User: The target is an N-acetyltransferase from a Geodermatophilaceae bacterium, and the starting design is an 82-residue minibinder.

Target sequence: MSVRIDVTDNSAAQRYEAHADGREAGYIDYRVRDGRITLVHTEVHDDFEGKGVGSTLVKGALAQAAEAGLELLPVCPFVASYVKRHPEYVDFVPASERARFGLPETPGPT

Starting binder: SLSPETEKLIKKVFKKIETMDAKEIAKYLKKDKKLKKFGRELLKLILEDPKYRKMFLMYIGDDMSDKFFEEFIDEIMEELNQ

Computed backbone of the complex, before any changes:
Amino acid sequence: MSVRIDVTDNSAAQRYEAHADGREAGYIDYRVRDGRITLVHTEVHDDFEGKGVGSTLVKGALAQAAEAGLELLPVCPFVASYVKRHPEYVDFVPASERARFGLPETPGPT
Amino acid sequence: SLSPETEKLIKKVFKKIETMDAKEIAKYLKKDKKLKKFGRELLKLILEDPKYRKMFLMYIGDDMSDKFFEEFIDEIMEELNQ
């Protein structure tokens, strides 16, 4: 049973927010510098645990950052782990930074 | 066979690890010897039994491929053994 989750950019607060049924379910704090977005910290509120909010939030944040033409720095360990499990996003991470986050230097397994 | 109490603990673990990477999950499971033993068996169960694999993926809401799923679970197991 899935919960409908909307991911929006709250640029005034510098975070992507997830809302489920009109309530805030979680967020990712970010900072933008020199054409790069650093995803710093991910939070899923206790009432929304176990509903896939975290993964949906990361997917939505990455899609919006890519649409804005930003390179990704996944400082948040959960975001880095998500990118590792979904390697189509590795290309958004600058090649020189990939080792820092446990990512392959080139996309795709060999 | 798994008791209702065991399945409740499985679900609790799945909720807790939703936003953790492999190192964080291993650290959480290592917090006591009983949880570590349970976690090791749970990781094996997730790899071996499609019911529990599906439950795990549903709780974390992630549609990763079988390859990356197996790599993720293996990574947790490696960290757990360190």
């Amino acid at each position: 049973m899935s919960v409908r989750i909307d991911v929006t950019d709250n640029s005034a607060a510098q975070r992507y927010e997830a809302h489920a049924d009109g309530r805030e379910a979680g967020y990712i704090d970010y900072r933008v510098r020199d054409g790069r977005i650093t995803l710093v910290h991910t939070e899923v509120h206790d009432d929304f645990e176990g509903k896939g909010v975290g993964s949906t939030l990361v997917k939505g944040a990455l899609a919006q950052a890519a649409e804005a033409g930003l390179e990704l720095l996944p400082v948040c360990p959960f975001v880095a782990s998500y990118v590792k499990r979904h390697p189509e996003y590795v290309d958004f991470v600058p090649a020189s930074e990939r080792a820092r986050f446990g990512l392959p230097e080139t996309p795709g397994p060999t | 066979s798994l008791s209702p109490e065991t399945e409740k603990l499985i679900k609790k673990v799945f909720k807790k690890i939703e936003t953790m990477d492999a190192k964080e999950i291993a650290k959480y499971l290592k917090k006591d010897k009983k949880l570590k033993k349970f976690g090791r068996e749970l990781l094996k169960l997730i790899l071996e039994d499609p019911k529990y694999r599906k439950m795990f993926l549903m709780y974390i809401g992630d549609d990763m491929s079988d390859k990356f799923f197996e790599e993720f679970i293996d990574e947790i197991m490696e960290e757990l053994n360190q």

What site does the binder occupy?

Expert: The structures and binding effects here are all computed predictions, not experimental findings. The site has two parts. In one, binder Glu18 hydrogen-bonds to the backbone of a glycine-rich stretch of the target, at Gly50, Gly52, Val53 and Gly54, while binder Thr19 rests on target Val44 and Phe78. In the other, binder Asp62, Met64, Phe68 and Phe72 gather around target Arg85, and binder Glu75 forms a salt bridge with target Lys84.

User: Is the binder variant Met64→Gln/Phe68→His expected to keep, gain or lose binding?

Expert: Likely to lose a great deal. Binder Met64 and Phe68 both lie against target Arg85, with Phe68 also reaching target Pro87, and the variant cannot be placed reliably. Polar replacements probably suit this surface less well, though their effects cannot be separated.

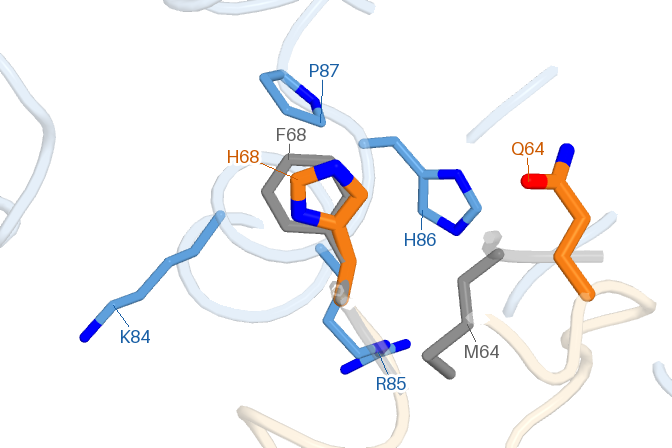
Met64→Gln/Phe68→His near target Arg85 and Pro87, with old side chains gray, new ones orange and target residues blue. In every panel, a dashed line is a polar contact in that particular model; the discussion ignores those that don't recur across predictions.

User: Briefly: Leu9→Lys/Thr19→Val and binding?

Expert: Predicted to improve it, so both mutations carry forward. Binder position 9 has no stable contact either way. In a binder loop, Val19 keeps target Phe78 and trades Val44 for Thr42, while binder Lys16 gains a salt bridge to target Glu49. A methyl in place of a hydroxyl may suit the aromatic neighbor, but neither mutation is tested alone.

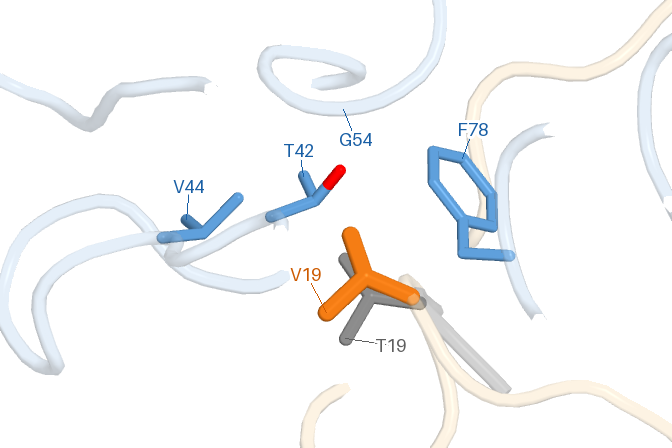
Thr19→Val with target Thr42, Val44 and Phe78.

User: If Phe68→Glu were made, would you predict a stronger or weaker binder?

Expert: Much weaker, by prediction. The ring on the binder's fifth helix covers target Arg85 and Pro87, and with glutamate no dependable pose emerges. Although glutamate could pair with arginine, this spot seems to need nonpolar surface.

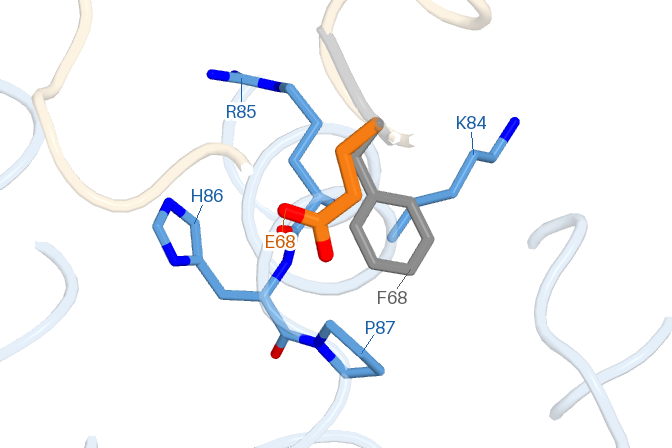
Phe68→Glu overlaid on the earlier pose, near target Arg85 and Pro87.

User: Is Lys15→Asn/Asp63→Asn predicted to improve on the best design so far?

Expert: No, it is predicted to be a large step backward. Binder Lys15 lies along target Glu49 and Gly50, and binder Asp63 grazes target His86; the variant's placement is uncertain. Losing a long, positive side chain beside a glutamate may matter, but either mutation could be responsible.

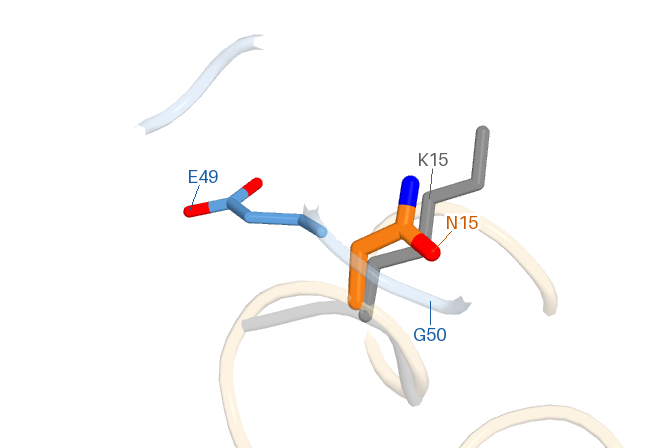
Lys15→Asn with target Glu49 and Gly50.

User: Is Lys16→Gln predicted to bind more weakly than the best design so far, or more strongly?

Expert: Far more weakly, the prediction says. Neutral glutamine cannot reproduce the salt bridge from the binder's first helix to target Glu49, and the variant has no convincing pose. That suggests the charge pair matters.

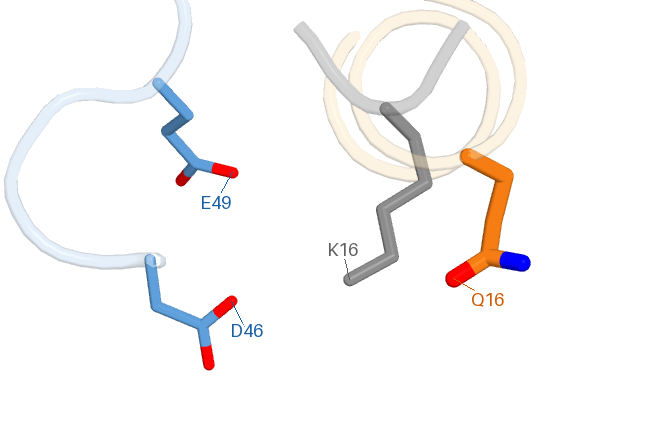
Lys16→Gln with target Asp46 and Glu49.

User: Is Met64→Glu expected to keep, gain or lose binding?

Expert: It is expected to lose heavily. The methionine leans on target Arg85, whereas glutamate finds no lasting contact. Elsewhere, binder Lys15 gains salt bridges to target Asp46 and Glu49, but binder Lys16 loses its bridge and binder Glu18 loses its bonds to target Gly52 and Val53. Methionine's nonpolar contact may help seat the whole binder.

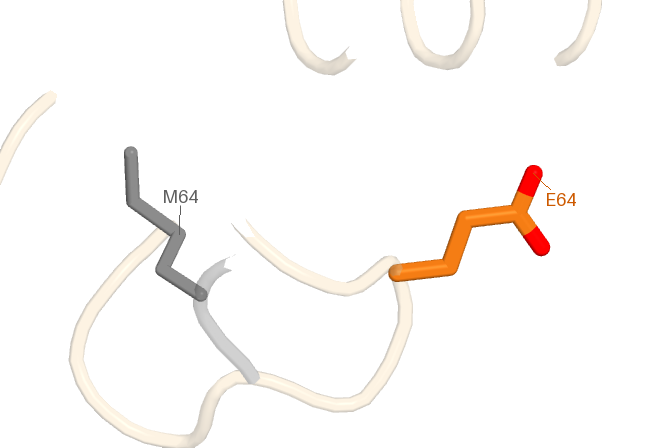
Met64→Glu, with the old binder overlaid on the new pose and no target residue close enough to draw.

User: What does Glu18→Gly/Met58→Phe do to binding?

Expert: It sharply impairs predicted binding. Binder Glu18's hydrogen bonds to the glycine-rich stretch vanish, and glycine only brushes target Phe78. Binder position 58 loses its faint touch on target Gly50, while binder Val19 picks up target Val44. The lost hydrogen bonds are the likelier cause, though that change is not isolated.

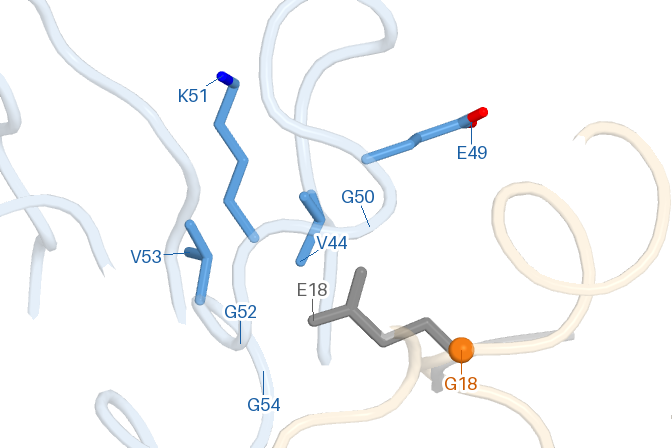
Glu18→Gly with target Val44 and Glu49 through Gly54.

User: Would you expect Gly61→Ala to make a stronger or weaker binder?

Expert: A much weaker one is predicted. The backbone of binder Gly61 hydrogen-bonds to target Ser55, and with alanine the complex is poorly defined. The loop may need a backbone shape that favors glycine, or lack room for a methyl group.

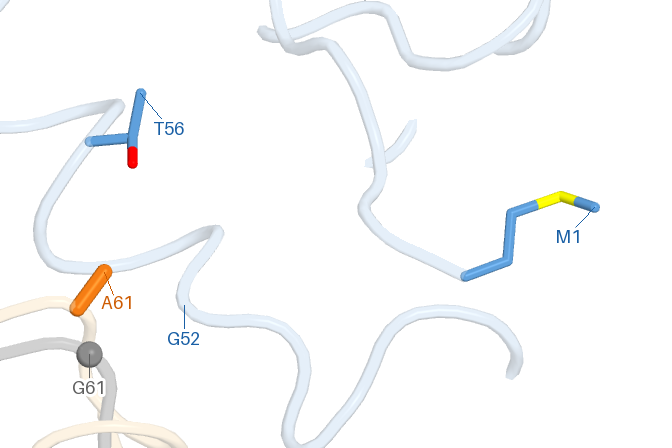
Gly61→Ala with target Met1, Gly52 and Thr56.

User: Is Tyr59→Trp an improvement on the best design so far?

Expert: No, a predicted step backward. Tyrosine, on the binder's fourth helix, skims target Gly50, Lys51 and Gly52, while tryptophan sits more firmly on Gly50 alone. These contacts do not clearly explain the loss.

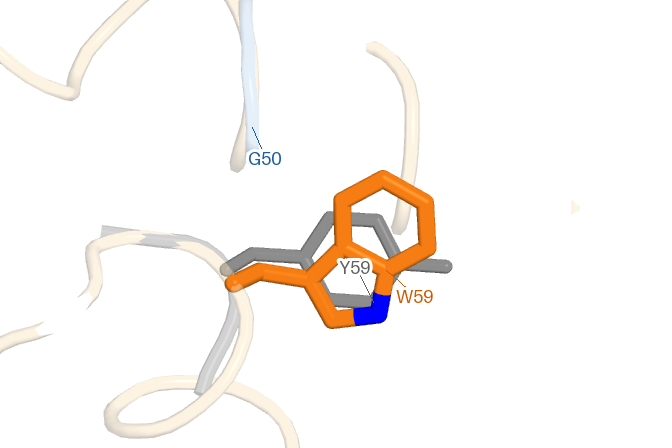
Tyr59→Trp beside target Gly50.

User: Would Asp62→Gly weaken or strengthen predicted binding?

Expert: Weaken it greatly, most likely. Binder Asp62 makes a salt bridge with target Arg85 and both hydrogen-bonds to and rests against target His86. Glycine has no side chain for these jobs and may loosen the loop too; the variant finds no trustworthy pose.

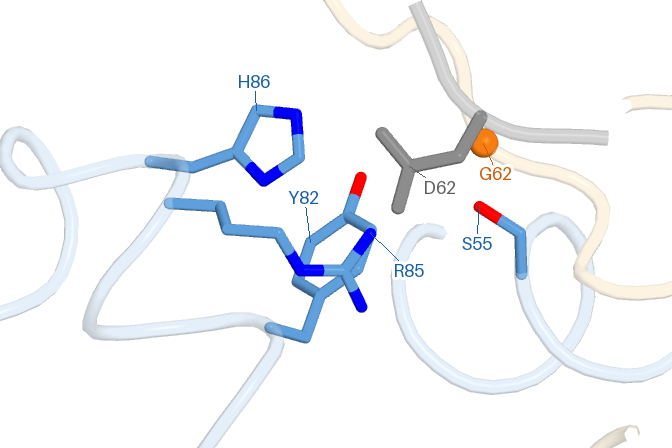
Asp62→Gly with target Ser55, Tyr82, Arg85 and His86.

User: Is Glu75→Gln expected to keep, gain or lose binding?

Expert: Likely to lose much of it. Glutamine has nearly the same shape but lacks the charge that pairs with target Lys84, and the binder's position becomes uncertain. The salt bridge appears to be what counts.

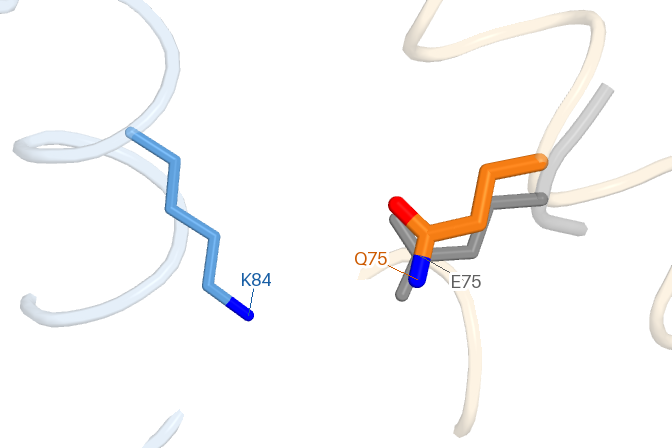
Glu75→Gln beside target Lys84.

User: Briefly: Val19→Lys/Phe68→Asp and binding?

Expert: Predicted to impair it severely. Binder Val19 meets target Thr42 and Phe78, and binder Phe68 meets target Arg85 and Pro87. With both charged, no reliable arrangement appears. Either change could disrupt a nonpolar contact, and the result echoes Phe68→Glu.

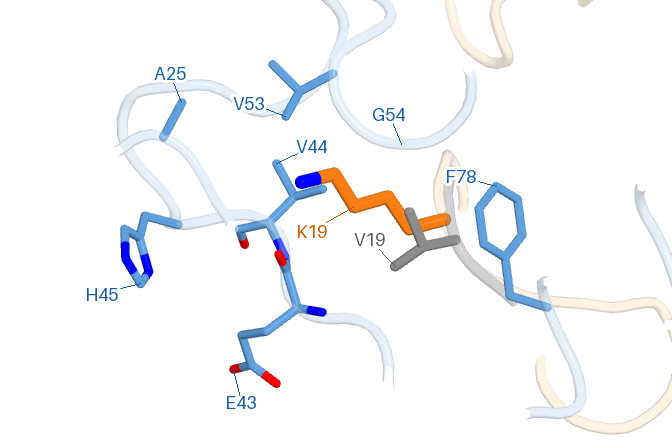
Val19→Lys overlaid on the earlier pose, near target Val44, Val53 and Phe78.

User: If Glu75→Ala were made, would you expect a stronger or weaker binder?

Expert: Weaker, as modelled. Alanine makes no persistent contact, so the bridge to target Lys84 goes, and binder Gly61 also loses its bond to target Ser55. This again points to the charge, though the contacts do not explain why alanine costs less than glutamine.

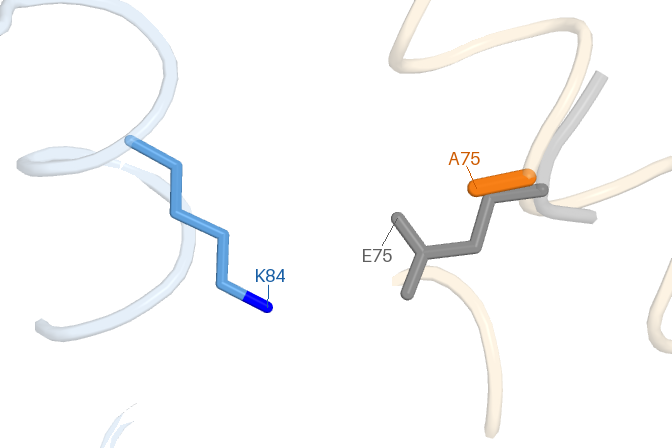
Glu75→Ala beside target Lys84.

User: Does Glu18→Met/Met58→Tyr improve on the best design so far?

Expert: No, the prediction is a major setback, with no credible pose. Methionine cannot replace binder Glu18's hydrogen bonds to the target backbone, whereas binder Met58 has only a glancing contact with target Gly50 to lose. Suspicion again falls on position 18, but both variants there also put an aromatic ring at 58.

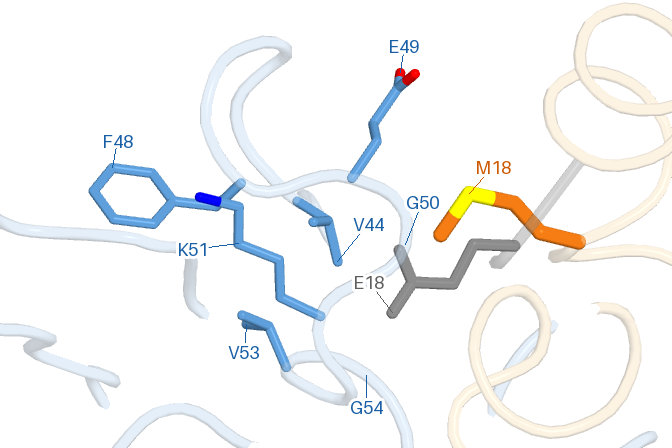
Glu18→Met with target Phe48, Gly50, Val53 and Gly54.

User: Is Phe68→Leu/Phe72→Asp predicted to be weaker than the best design so far, or stronger?

Expert: Far weaker, as computed. Both binder rings press against target Arg85, with Phe68 also covering target Pro87, and without them the complex is ill defined. Leucine may be too small a substitute, or aspartate too polar; the paired change cannot tell which.

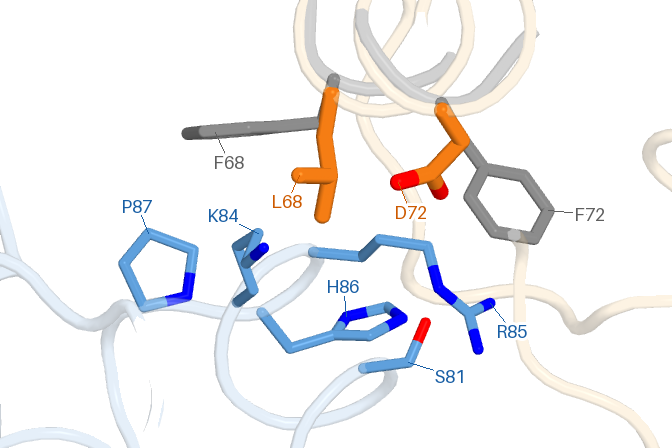
Phe68→Leu/Phe72→Asp overlaid on the earlier pose, near target Lys84, Arg85 and Pro87.

User: Is Val19→Ile/Asp21→Glu expected to keep, gain or lose binding?

Expert: A large loss is expected. Binder Ile19 keeps target Phe78 but shifts from Thr42 to Val44, and binder Glu21 keeps target Pro77 and adds Ser81. Meanwhile binder Lys16 loses its bridge to target Glu49. One or both larger side chains may nudge the binder out of position.

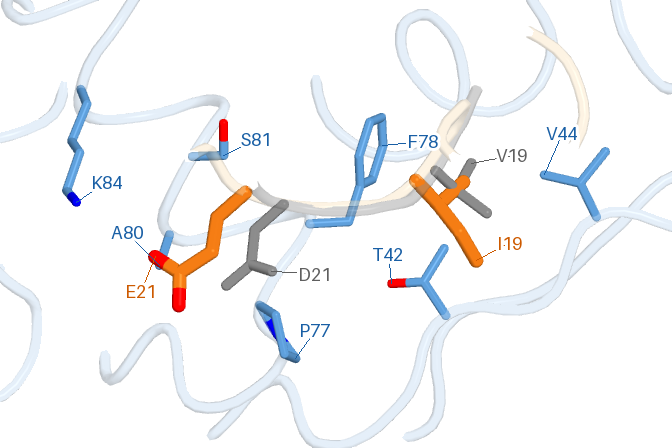
Val19→Ile/Asp21→Glu with target Thr42, Val44, Pro77, Phe78 and Ser81.

User: Briefly: Met58→Glu and binding?

Expert: Predicted to improve it, so the mutation is kept. On the binder's fourth helix, glutamate only grazes target Gly50, just as methionine does, so the contacts do not explain the gain.

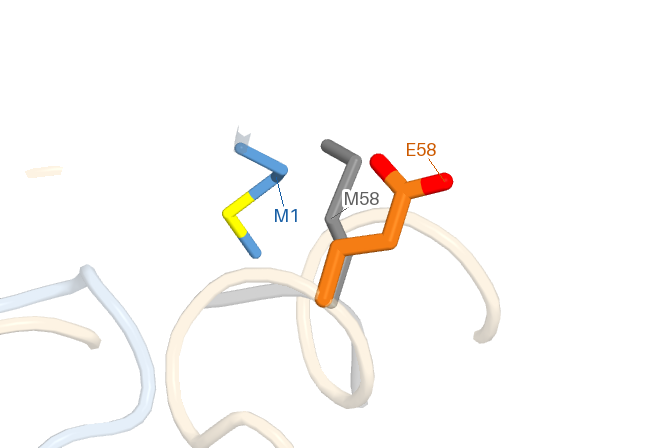
Met58→Glu with target Met1.

User: Which design is best overall, and what does this target want from a binder?

Expert: The best carries Leu9→Lys/Thr19→Val/Met58→Glu. It is predicted to be far better than the starting design, with a confidently modelled interface.

Final binder: SLSPETEKKIKKVFKKIEVMDAKEIAKYLKKDKKLKKFGRELLKLILEDPKYRKMFLEYIGDDMSDKFFEEFIDEIMEELNQ

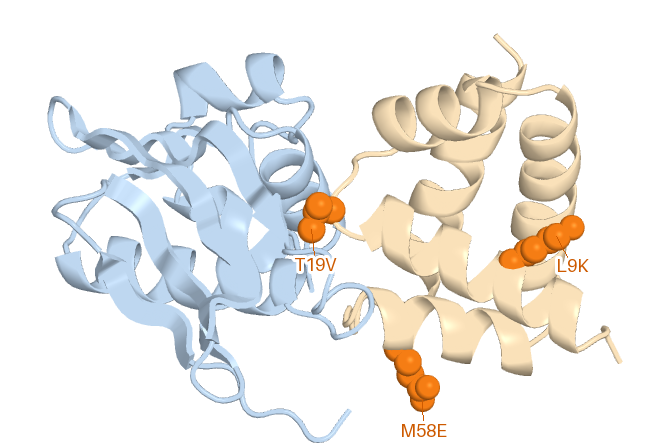
The whole final complex, with the target pale blue, the binder pale orange and Leu9→Lys/Thr19→Val/Met58→Glu as orange spheres.

Around the target's glycine-rich stretch, the predictions favor binder Glu18 to hydrogen-bond with the backbone, binder Lys15 and Lys16 beside target Glu49, and a small nonpolar binder Val19 against target Thr42 and Phe78. They also favor keeping binder Gly61, whose backbone bonds to target Ser55.

Around target Arg85, they favor one acid, binder Asp62, with nonpolar cover from binder Met64, Phe68 and Phe72, and a second acid, binder Glu75, paired with target Lys84. The evidence for binder positions 15, 18, 19 and 72 comes only from paired mutations, so it is less certain.

The predictions argue against removing the binder's charges at 16, 62 or 75, enlarging its Tyr59 or Gly61, and swapping its nonpolar side chains at 64 or 68 for acids merely because an arginine is near.